Student: What surface does the binder cover on this thioesterase superfamily protein from Oceanithermus?

The target: MSPVDPLAEFPIVVEVDVRYRDLDTFNHVNNAVYLTYFEQARVAYFAELGWTSRDDSVVVARAEVNYRRAIVLGQKVRVGCRVARFGNKSYTMEYLVLADGEPAADGVTVQAYVAGGRGAPLPDELKQRILAVEARVGRKPA

The starting minibinder, 73 residues long: MSEAKKLLAEYVAKGKKIIVQLEKYEDDGKTEVTIFFLDKPDENGRVVVKVKYFEFDDEEEARKFAEFAKQFQ

Tutor: It covers an exposed strand edge and the helix beside it. Binder strand 3 pairs with the backbone of target P11, V13 and E15, while binder side chains meet the target helix from Q40 to E48 and the charged D17, R19 and R21. Every structure and change in binding here is a computational prediction, not an observation.

Student: With the starting design as the current lead, what does E3L+V49N do?

Tutor: Predicted affinity holds about level, so the lead stays. Binder L3 leaves the like-charged target D22 and rests on target A32 and T36. Binder N49 keeps the strand pairing and trades packing on target V14 and A44 for a hydrogen bond to the V13 backbone.

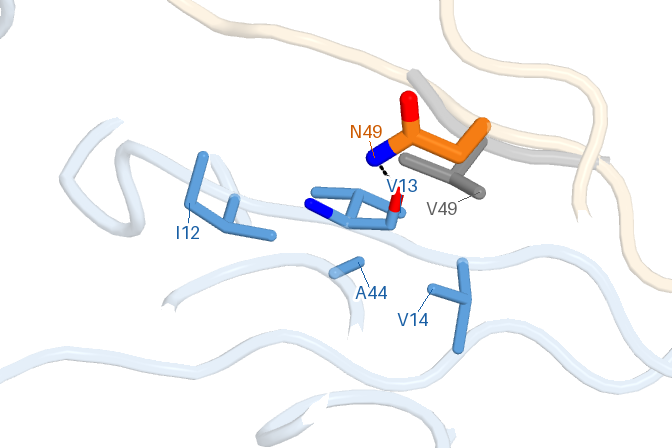
V49N near target V13, V14 and A44, with the old side chain gray, the new one orange and target residues blue. Here and below, any dashes link polar atoms that lie close in one sampled model; the text goes by what most predictions agree on, which may be fewer bonds.

Student: And E3V+E32Q+R46V+V51K?

Tutor: The modelled interaction gets weaker. Binder position 46 loses its salt bridge to target D5 and hydrogen bond to target L7. Binder Q32 keeps only a hydrogen bond to target R19, and binder K51 drops its backbone pairing with target E15. Any of these could contribute.

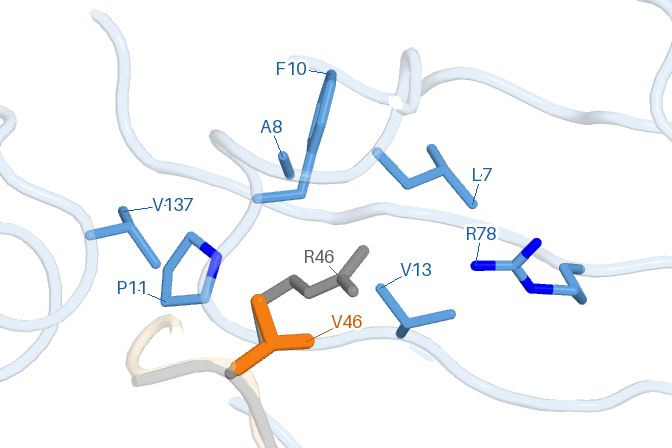
R46V with target L7, F10, P11 and V13.

Student: How does the mutant F36M+G45N fare?

Tutor: It is inferior by the score. Binder M36 still lies against target Q40 and V43, and binder N45 adds a hydrogen bond to the target R136 backbone. The contacts don't explain the decline.

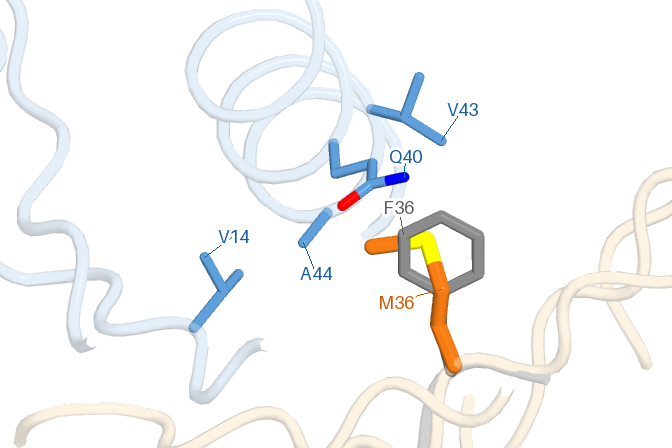
F36M beside target Q40 and V43.

Student: What about D28L+V48A+V49F+V51L?

Tutor: Predicted affinity falls. Binder positions 27 and 28 lose their salt bridges to target R21, position 48 leaves target E15, and F49 no longer rests on target V14, although L51 reaches it. Strand pairing survives, so side-chain fit may be the problem.

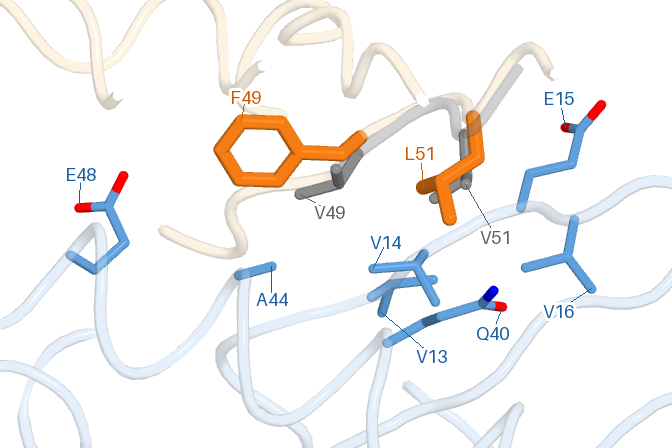
V49F+V51L with target V14, V16, Q40 and A44.

Student: D28W+F36V?

Tutor: The modelled interaction gets much weaker. Binder W28 leans on target R21 in place of a salt bridge. Binder V36 loses target V43 and only grazes Q40, suggesting that valine is too short to reach the helix.

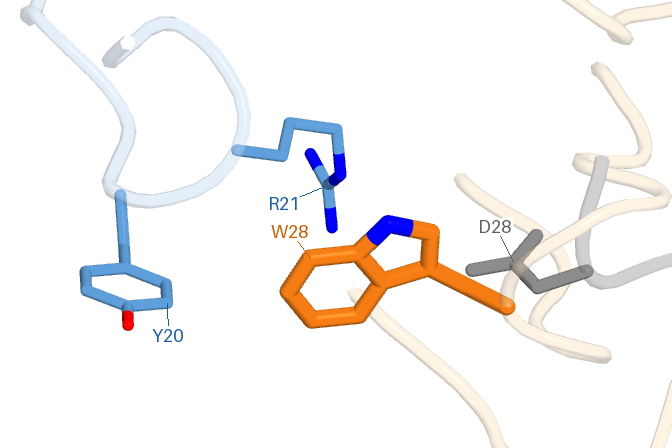
D28W next to target Y20 and R21.

Student: What happens with D28V+L38F?

Tutor: The score hardly moves. Binder positions 27 and 28 lose target R21, but binder E3 and Y25 form new bonds to it, and binder F38 settles on target A44 and A47. With such possible compensation, the D28 salt bridge appears dispensable.

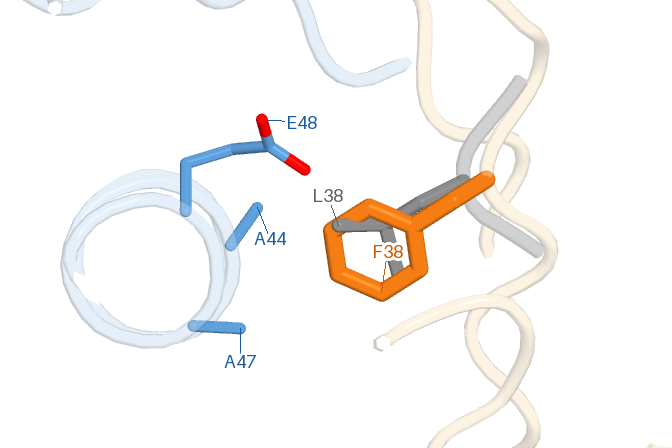
L38F with target A44, A47 and E48.

Student: And L38K+K52G?

Tutor: Predicted affinity falls sharply. Binder K38 gains a salt bridge to target E48, while position 52 loses one to target D17. Glycine may also loosen the pairing strand, but the replacements' effects can't be separated.

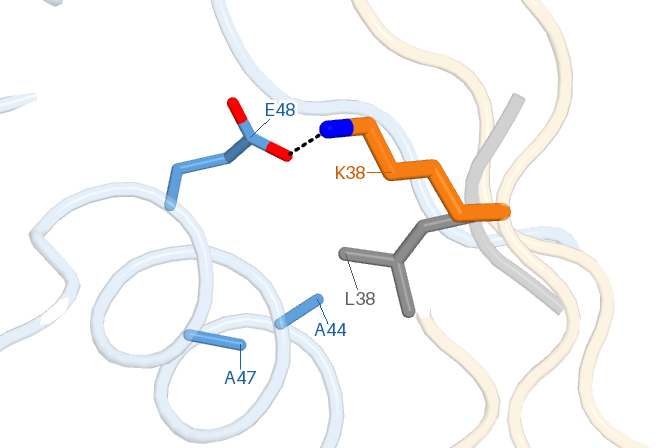
L38K near target A44, A47 and E48.

Student: What does V49E+V51D+Y53E give?

Tutor: A far inferior mutant by the score, with no reliable binding pose. The original binder side chains cover target V14, V16, A44 and Q40. Acids would plausibly be costly to bury there, especially near target E15 and D17.

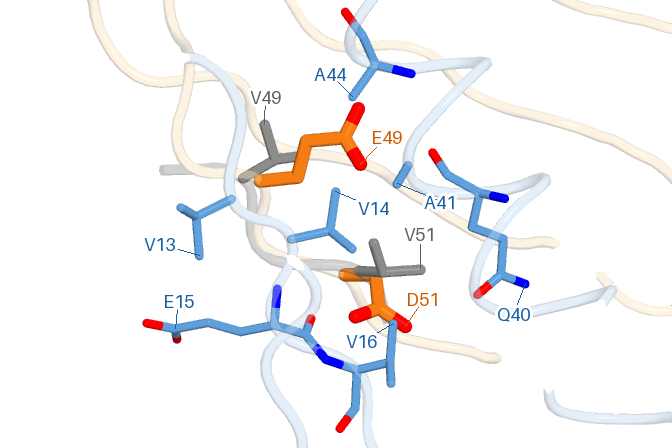
V49E+V51D laid onto the earlier design's pose, with target V14, E15, V16 and A44.

Student: How about M1R+V49Y+Y53N?

Tutor: The modelled interaction weakens. Binder R1 makes no lasting contact, and Y49 gains a hydrogen bond to target E48 but leaves target V14. Binder N53 keeps target R19 while losing D17 and Q40, coverage the larger ring probably supplies better.

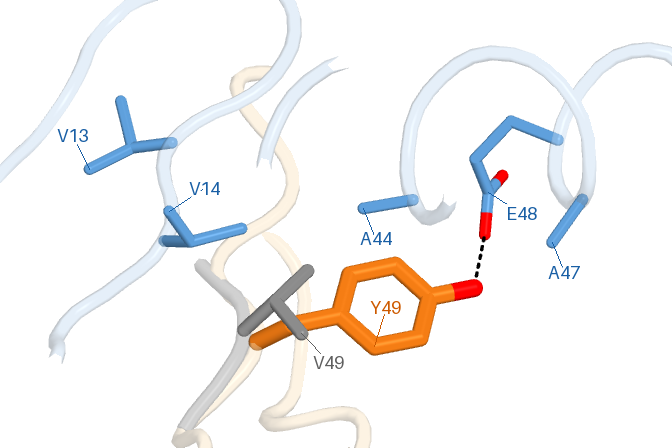
V49Y with target V14, A44 and E48.

Student: L38V+K50R?

Tutor: Predicted affinity is essentially unchanged. Before and after, binder position 38 only brushes the target helix and position 50 only brushes target E15, so little seems to be at stake.

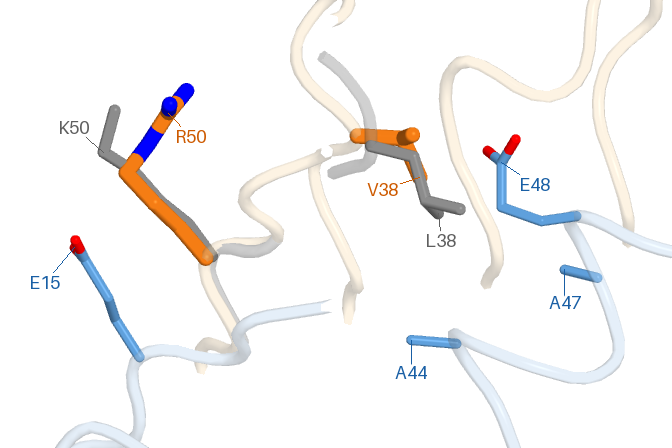
L38V+K50R with target E15, A44 and E48.

Student: What comes of Y25F+V47Y+Y53V?

Tutor: The modelled interaction is far weaker, and the pose is uncertain. Binder positions 25 and 53 lose the hydroxyls available to bond with target R19 and Q40, while position 47 becomes bulkier beside target I12. The cause remains open.

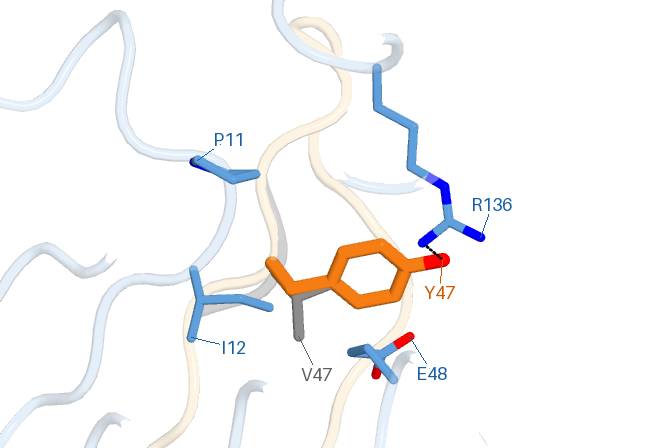
V47Y with target P11, I12, E48 and R136.

Student: And M1R+V47Y+Y53N?

Tutor: This is inferior by the score. Binder Y47 keeps its strand pairing and also reaches target R136, so the ring can be accommodated. Binder N53 again loses target D17 and Q40, making it a suspect, though it is never changed alone.

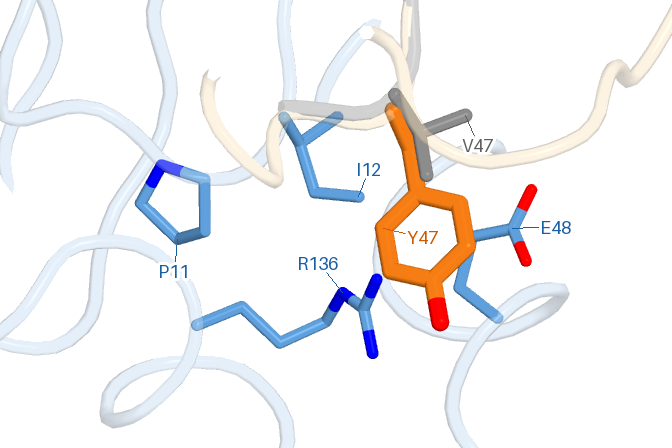
V47Y shown against target I12, E48 and R136.

Student: What about Y25L+K30R+F36V+P41K?

Tutor: Predicted affinity falls steeply, and no dependable pose emerges. In the lead, binder Y25 engages target R19 and R21 and binder F36 covers target V43, whereas binder K30 and P41 are peripheral. Shrinking the two aromatics is a plausible cause.

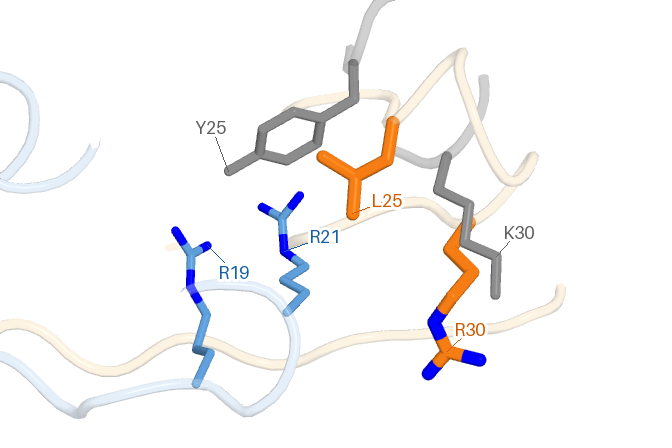
Y25L+K30R near target R19 and R21.

Student: R46Y+V47E?

Tutor: The modelled interaction becomes much weaker. Binder Y46 retains only a hydrogen bond to target D5. Binder E47 loses its backbone pairing with target P11 and V13 and faces the like-charged target E48. This end of the strand appears to lose its anchoring.

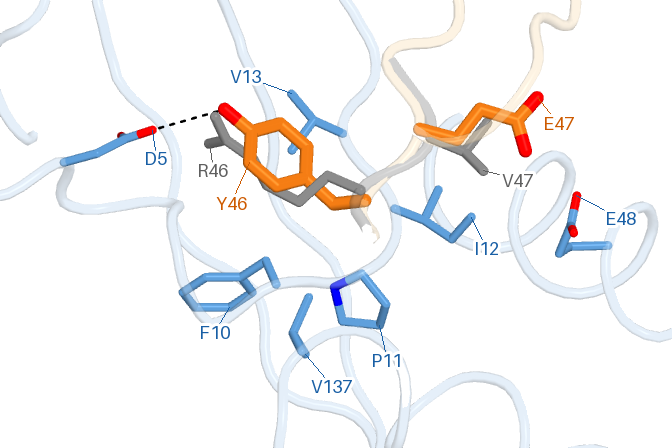
R46Y+V47E with target D5, P11, V13 and E48.

Student: How does K50P+R63K do?

Tutor: It is superior by the score and becomes the current lead. Binder P50 only skims target E15, as lysine did, and position 63 stays off the interface. Binder V51 gains packing on target V14. Proline might stiffen the strand favorably, but the contacts explain little.

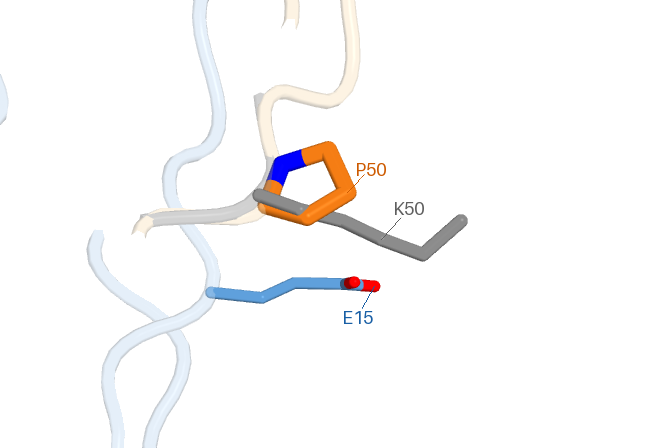
K50P beside target E15.

Student: On that lead, what does E32D+L38V+G45W do?

Tutor: Predicted affinity falls a long way, so the lead stays. Binder D32 keeps the salt bridge to target R19, and V38 was tolerated earlier. Binder W45 makes only glancing contact with target A8, R136 and V137. That loop may need glycine's flexibility, which would fit the G45N mutant too.

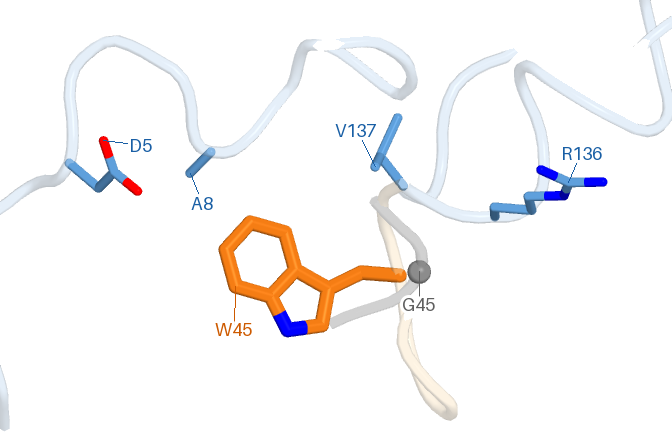
G45W near target A8, R136 and V137.

Student: And L22M+F36L+L38I+F65L?

Tutor: The modelled interaction gets stronger, making this the current lead. Binder L36 keeps target V43 but releases Q40, which now hydrogen-bonds to binder Q21 instead of Y53. Binder I38 remains marginal, and positions 22 and 65 have no stable target contact. Repacking may help, but no single replacement can take the credit.

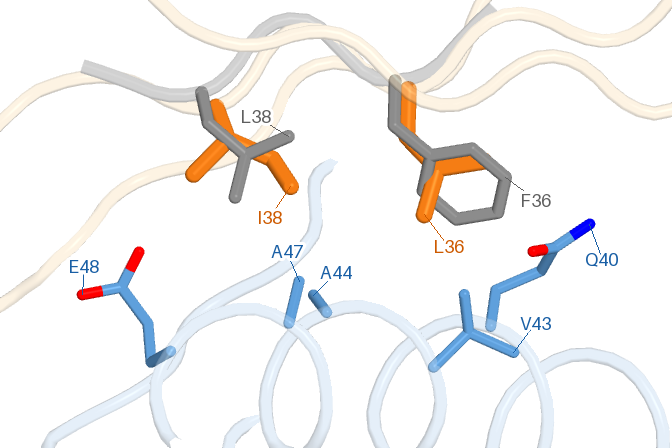
F36L+L38I with target Q40, V43, A47 and E48.

Student: What does L8V+A13G+K16F do to that design?

Tutor: Predicted affinity rises, and it takes over as the current lead. None of these binder positions holds a target contact before or after, and the salt bridge from binder K52 to target D17 disappears. The contacts don't account for the gain, which may arise within the binder's fold.

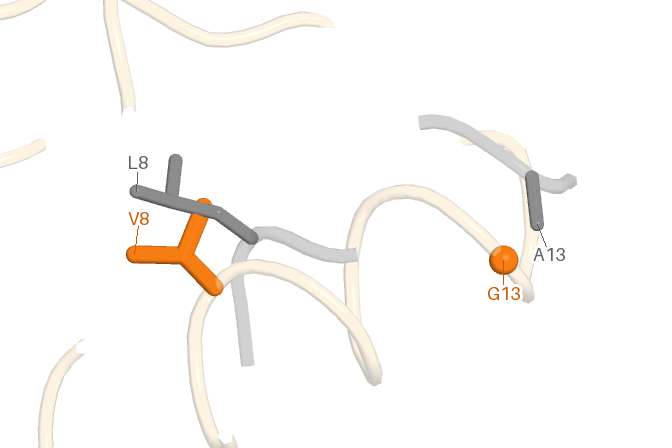
L8V+A13G, with no target residue close enough to be drawn.

Student: Which design is best overall?

Tutor: That one, carrying K50P+R63K, L22M+F36L+L38I+F65L and L8V+A13G+K16F. It is far superior to the start by the score, with a confidently predicted interface.

Its sequence: MSEAKKLVAEYVGKGFKIIVQMEKYEDDGKTEVTILFIDKPDENGRVVVPVKYFEFDDEEEAKKLAEFAKQFQ

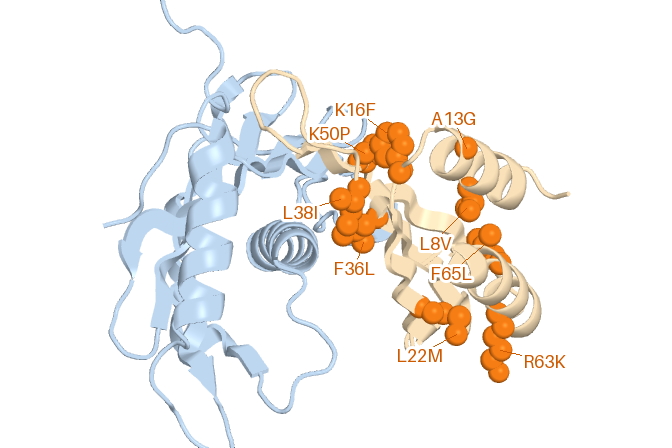
The whole final complex, with the target pale blue, the binder pale orange and side chains that differ from the start as orange spheres.

Student: So what does this target want from a binder?

Tutor: The predictions favor a strand paired with target P11, V13 and E15, with compact side chains at binder positions 47, 49 and 51. Valine serves at all three, and asparagine seems tolerated at 49. They favor binder R46 reaching target D5 and L7, glycine at binder 45, and a hydrophobic residue at binder 36 long enough to reach target V43, such as leucine or phenylalanine. Binder Y25 and Y53 cover the region around target R19 and R21, where binder acids such as E32 and E55 supply complementary charge.

They disfavor acids or large rings at binder 47, 49 and 51, valine at 36, and smaller side chains at 53. Since replacements always come in groups, these preferences are inferences, and an added salt bridge or hydrogen bond is no guarantee of higher predicted affinity.